Engineer: The target is the energy transducer TonB from Gluconobacter: MKYPKNLLLRQVQDRVSLACQVDPTGHAHGCHITDGRYMEFNQTALVFVEHAIFNPALQNGHPVKDDHYTLHINFRVK

The starting antibody Fv, numbered sequentially along each chain, is: VH: QVQLVQSGAEVKKPGSSVKVSCKASGGNFSTSSISWVRQAPGQGLEWMGSIIPLLERANYAQKFQGRVTITADESTSTAYMELSSLRSEDTAVYYCARTYRNRFTHWGQGTLVTVSS VL: DIQMTQSPSSVSASVGDRVTITCRASQGVILMLNWYQQKPGKAPKLLIYAASKLQSGVPSRFSGSGSGTDFTLTISSLQPEDFATYYCQQFYRGFTFGQGTKVEIK

Computed backbone of the complex, before any changes:
């Protein structure tokens, strides 16, 4: 995942936290930032999650909606 | 009103490379996913790879890893697919498509690439 | 890679017939499967997404069902404009299309 250039040059790191709904097809909806210090990291994380596929929650072997899916994305300078 | 317009047909010799362009209009190019899918004459559809321009990260089908390069230019809203070391079996129509939630919702008109010896 | 196998390879049917096409994945894909229609000389058109959801603007005679490894596309009453080749496509890991099913009108 691309590191925003100006933040890479400054060697800035962060952990972005998001809350989403994951539908039975594995797609995230209604994602919002719950913790994140930099707009550039937050935008990158939101775009990444929007295109990602997740394993949906299962109830009795059937995929169901998960209204309270939380996740974290780390931006680290190696 | 998403539209994808591809570059014109090409005739190439074996061992050469081809670079096909895909200019997008409508929607948000930088945050969308643009995919490349090819179809040999009389054959089925084959996904080659995808890019999300903002992330500058391409994802490739294993079959094409090492031969295909997918790039994007945000300033011109144009995606590119370059296929190297061309062989006769690479003769196909090459499509770009916008991917929305892992479905190919909008397609370019296709670009015929003919590889002849 | 996840292989997608369609049956039959082709079918001849009359206007008004019910046509059923199947798609089998080499491993489970949950509901992560789409269906496309392609007419000669044209780009594919999305019909069904997520196994059973009808894309906007697609006639209701098209329906999809299934989960896991076995999926079905049904055309309840075949129309002359439904002459085309149909492809399934999984999105569980990368993208893989089935080899296609050609529907011919008698």
């Amino acid at each position: 995942m691309k590191y925003p250039k100006n933040l890479l040059l400054r060697q800035v790191q962060d952990r972005v936290s998001l809350a989403c709904q994951v539908d039975p097809t594995g797609h995230a909806h209604g994602c919002h930032i719950t913790d994140g210090r930099y707009m550039e990291f937050n935008q990158t994380a939101l775009v990444f999650v929007e295109h990602a596929i997740f394993n949906p929650a299962l109830q009795n072997g059937h995929p169901v909606k998960d209204d309270h899916y939380t996740l974290h994305i780390n931006f680290r300078v190696k | 009103q998403v539209q994808l317009v591809q570059s014109g047909a090409e005739v190439k010799k074996p061992g050469s490379s081809v670079k096909v362009s895909c200019k997008a209009s409508g929607g948000n190019f930088s945050t969308s996913s643009i995919s490349w899918v090819r179809q040999a004459p009389g054959q089925g559809l084959e996904w080659m790879g995808s890019i999300i321009p903002l992330l500058e990260r391409a994802n490739y089908a294993q079959k094409f890893q090492g031969r295909v390069t997918i790039t994007a230019d945000e300033s011109t809203s144009t995606a590119y697919m370059e296929l190297s070391s061309l062989r006769s079996e690479d003769t196909a129509v090459y499509y770009c498509a916008r991917t929305y939630r892992n479905r190919f919702t909008h397609w370019g008109q296709g670009t015929l690439v003919t590889v002849s010896s | 890679d996840i292989q997608m196998t369609q049956s039959p390879s082709s079918v001849s049917a009359s206007v008004g017939d019910r046509v059923t096409i199947t798609c089998r994945a080499s491993q489970g894909v949950i509901l992560m499967l789409n269906w496309y229609q392609q007419k000669p000389g044209k780009a594919p058109k999305l019909l069904i997404y997520a196994a059973s959801k009808l894309q906007s603007g697609v006639p209701s005679r098209f329906s999809g069902s299934g989960s896991g490894t076995d999926f079905t596309l049904t055309i309840s009453s075949l129309q002359p404009e439904d002459f085309a080749t149909y492809y399934c496509q999984q999105f569980y890991r990368g993208f893989t299309f089935g080899q296609g099913t050609k529907v011919e009108i008698k």

Where does it sit?

Analyst: VH CDR-H1 and CDR-H2 cover a helical face bearing target Q43, V47, F48 and H51, and reach target K2. CDR-H3 meets the strand at target H27 to H29. VL rests on target H27 and the loop residues T25, I53, P56 and P63. All structures and binding outcomes here are predictions from modeling, not measurements.

Engineer: What does VH N102S do in CDR-H3?

Analyst: The design is superior by the score and becomes the incumbent. Serine keeps the hydrogen bond asparagine makes to target H27, perhaps fitting more easily because it is shorter. Nearby, VL F91 trades target I53 for T25, and VL A50 loses its packing on T25.

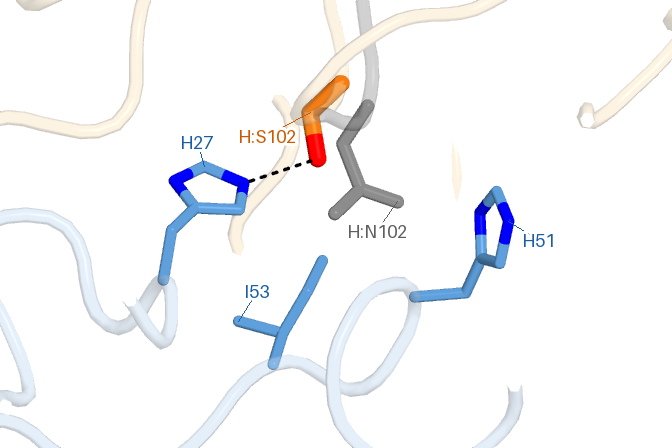
VH N102S beside target H27, H51 and I53, with the old side chain gray, the new one orange and target residues blue. Throughout, dashed lines are the polar contacts of just the one model drawn; the text counts only contacts that most of the models share.

Engineer: And VH L55I, in CDR-H2?

Analyst: Predicted affinity rises, so the swap is kept. Leucine lies against target T44, V47 and F48. Isoleucine holds all three, adds target M1 and forms a backbone-to-backbone hydrogen bond with K2, although VL M32 loses target I53. Branching nearer the backbone may position the loop for that bond.

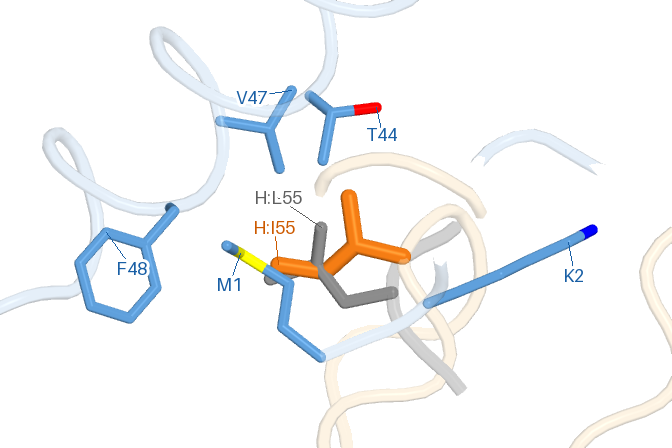
VH L55I with target M1, K2, T44, V47 and F48.

Engineer: How does VL Y92V fare in CDR-L3?

Analyst: It is predicted to be very damaging. Tyrosine only grazes target N55, valine only grazes I53, and the pose shifts. Such faint contacts don't explain the loss, though the ring may help support the loop.

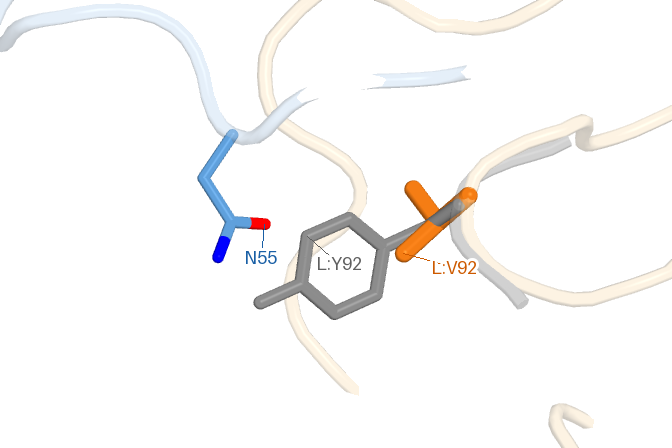
VL Y92V near target N55.

Engineer: What about VH I52F, in CDR-H2?

Analyst: Predicted binding is sharply reduced. Isoleucine packs against target H51, whereas the phenylalanine design has no reliable placement. The larger, rigid ring plausibly lacks room beside the helix.

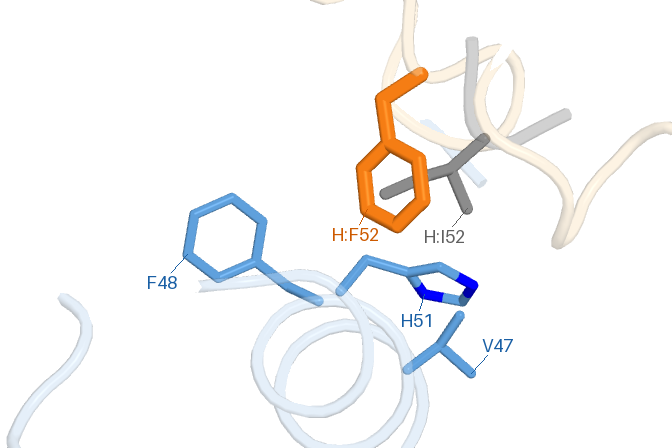
VH I52F with target V47, F48 and H51.

Engineer: What happens with VL F91V, in CDR-L3?

Analyst: That design is far inferior by the score. Phenylalanine spans target T25 and H27, while valine merely brushes I53. VL M32 regains target I53 and VL Y92 gains a hydrogen bond to target N55, but these apparently cannot replace the ring's broad surface.

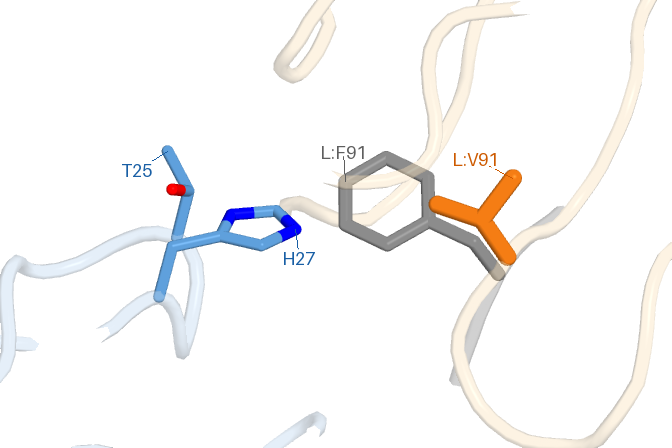
VL F91V beside target T25 and H27.

Engineer: Does VH E56Y, in CDR-H2, change anything?

Analyst: Predicted affinity falls. Glutamate both packs against target K2 and forms a salt bridge with it. Tyrosine keeps only the packing. Even with a new salt bridge from VH R101 to target E50, the result suggests that the lysine is better met by a negative charge.

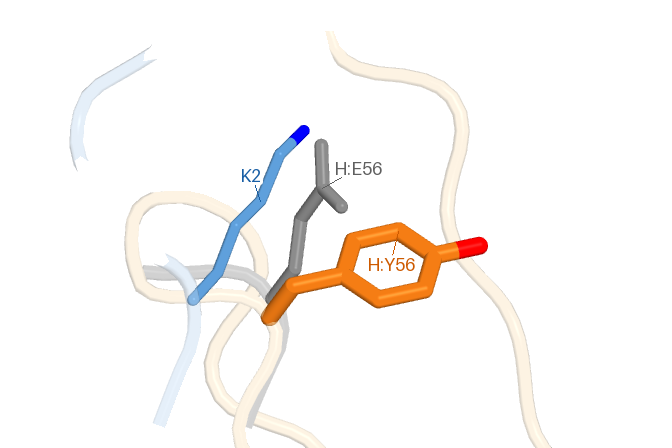
VH E56Y next to target K2.

Engineer: In CDR-H1, what comes of VH S33E?

Analyst: The swap is predicted to be highly damaging. Either residue makes only marginal contact with target H51, so the contacts offer no explanation. A longer, charged side chain may be hard to accommodate here.

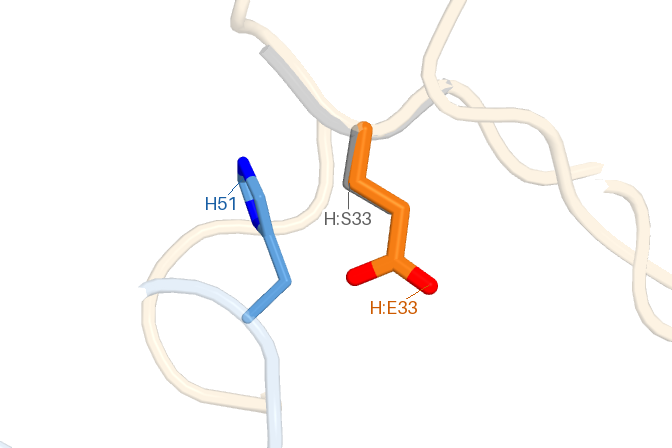
VH S33E near target H51.

Engineer: And its neighbor, VH S32Y?

Analyst: It is inferior to the incumbent by the score. Tyrosine, like serine, just skims target H51. The extra bulk adds no real packing, and the cause of the decline is unclear.

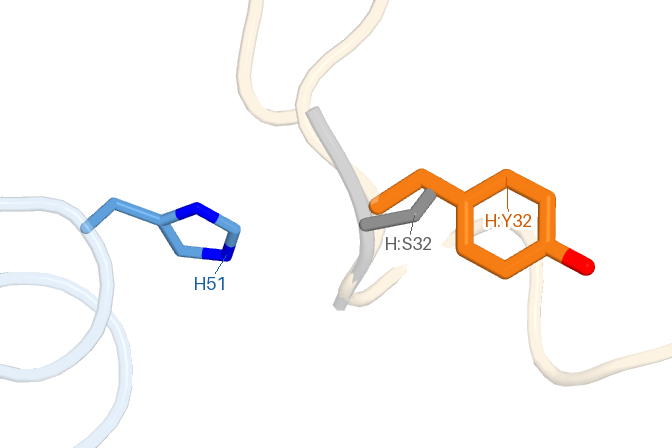
VH S32Y near target H51.

Engineer: How about VH R101V, in CDR-H3?

Analyst: Predicted affinity falls steeply. Arginine lies along target H27 and H29, hydrogen bonding to H27 through its own backbone and also to the backbone of target A28. With valine, no dependable pose emerges. A short, nonpolar side chain probably cannot supply that reach or polar bonding.

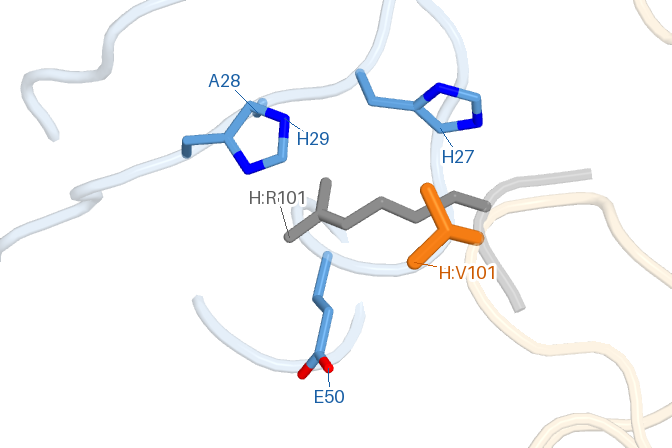
VH R101V with target H27, A28, H29 and E50.

Engineer: What is the result for VL I30L, in CDR-L1?

Analyst: It is predicted to be advantageous, and this design becomes the incumbent. Isoleucine touches target P56 and P63. Leucine keeps P56 and exchanges P63 for L58. Both are hydrophobic and equal in size, so the gain likely comes from a shape better matched to this nonpolar loop.

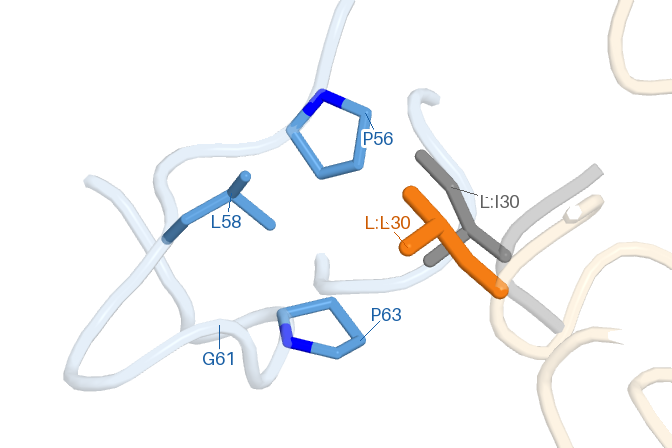
VL I30L among target P56, L58, G61 and P63.

Engineer: With that in place, what does the reversal VH I55L do?

Analyst: Predicted binding is reduced, so isoleucine stays. Leucine retains target V47 and F48 but gives up M1, T44 and the backbone bond to K2. VH L54 moves from target Q43 to V47, and VL M32 picks up target P56. Isoleucine is thus favored with either residue at VL 30.

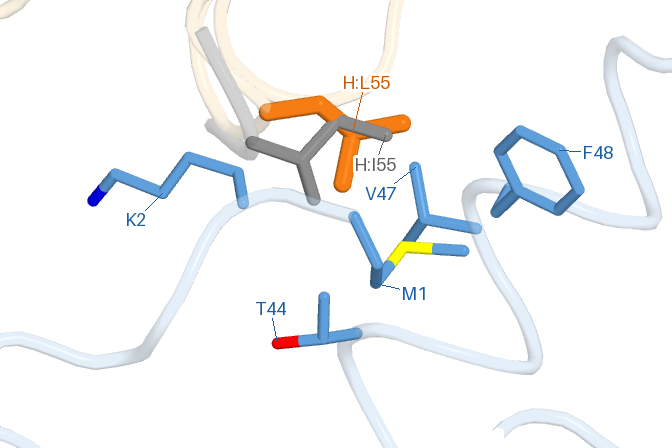
VH I55L with target M1, K2, T44, V47 and F48.

Engineer: What about VL A50T, in CDR-L2?

Analyst: By the score it is far inferior. Alanine scarcely reaches target T25, while threonine packs against it and VL M32 gains target P56. Those added contacts don't account for the drop, though the branched side chain may crowd its surroundings.

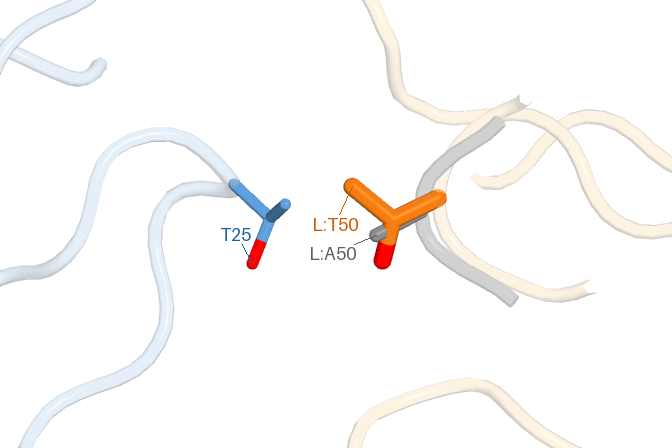
VL A50T beside target T25.

Engineer: And VH Y100E, in CDR-H3?

Analyst: Predicted binding is essentially unchanged, and the incumbent stands. Neither residue keeps a consistent contact with the target, which probably explains why such a different side chain is tolerated.

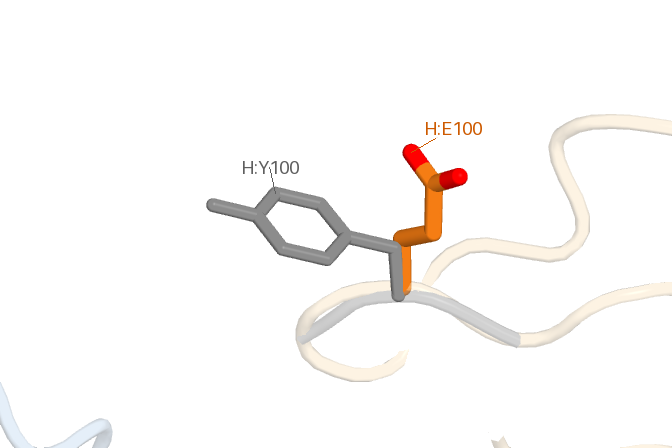
VH Y100E, with no target residue close enough to draw.

Engineer: How does VL L30E do, in CDR-L1?

Analyst: Predicted affinity drops a long way. Leucine rests on target P56 and L58, but the glutamate design cannot be placed with confidence. Those nonpolar residues offer a carboxylate no partner, so it would likely shed water for little return.

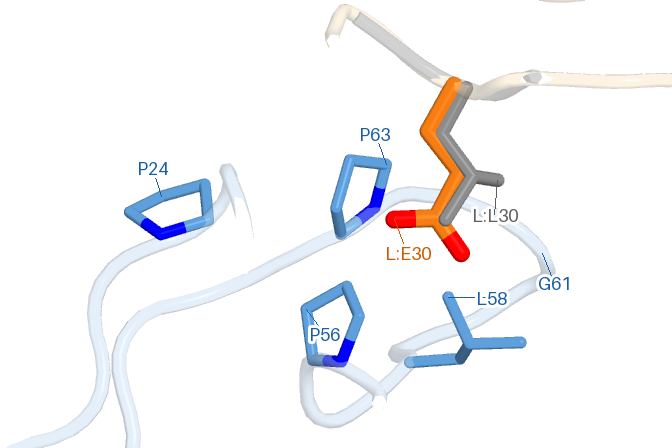
VL L30E, laid onto the earlier design's pose, with target P24, P56, L58, G61 and P63.

Engineer: What about VH R101D, in CDR-H3?

Analyst: It is predicted to be severely damaging. In the incumbent, arginine has its earlier strand contacts plus a hydrogen bond to target H29. Aspartate leaves no trustworthy pose. Since neutral valine fares similarly, charge reversal need not be the cause, and losing arginine's length and hydrogen bond donors could explain both.

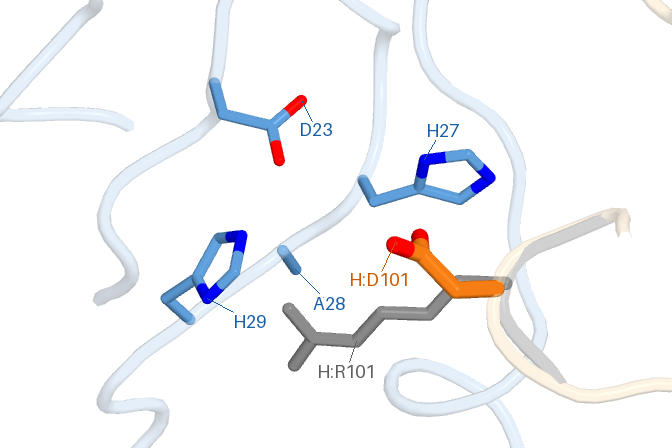
VH R101D, laid onto the earlier design's pose, with target D23, H27, A28 and H29.

Engineer: Which design is best overall?

Analyst: The one carrying VH N102S, VH L55I and VL I30L. It is far superior to the start by the score, with moderate confidence in the modeled interface. Its sequence is: VH: QVQLVQSGAEVKKPGSSVKVSCKASGGNFSTSSISWVRQAPGQGLEWMGSIIPLIERANYAQKFQGRVTITADESTSTAYMELSSLRSEDTAVYYCARTYRSRFTHWGQGTLVTVSS VL: DIQMTQSPSSVSASVGDRVTITCRASQGVLLMLNWYQQKPGKAPKLLIYAASKLQSGVPSRFSGSGSGTDFTLTISSLQPEDFATYYCQQFYRGFTFGQGTKVEIK

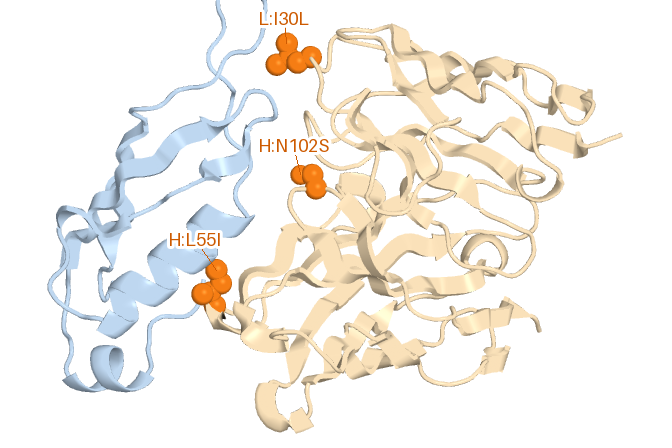
The whole final complex, with the target pale blue, the binder pale orange and side chains that differ from the start as orange spheres.

Engineer: So what does this target want from a binder?

Analyst: On the helix, the predictions favor compact hydrophobic side chains: VH I52 against target H51, and VH I55 against target T44, V47 and F48, reaching M1 and the K2 backbone. Acidic VH E56 pairs with that lysine. Along the strand, they favor long, hydrogen-bonding VH R101 across target H27 to H29, small polar VH S102 at target H27, and aromatic VL F91 over target T25 and H27. The loop at target P56 and L58 suits leucine at VL 30.

They argue against enlarging VH S32, S33 and I52 or VL A50, shortening VH R101 or VL F91 and Y92, and putting an acid at VL 30. VH 100 tolerates glutamate, but the predicted gains all come from conservative swaps at positions already touching the target.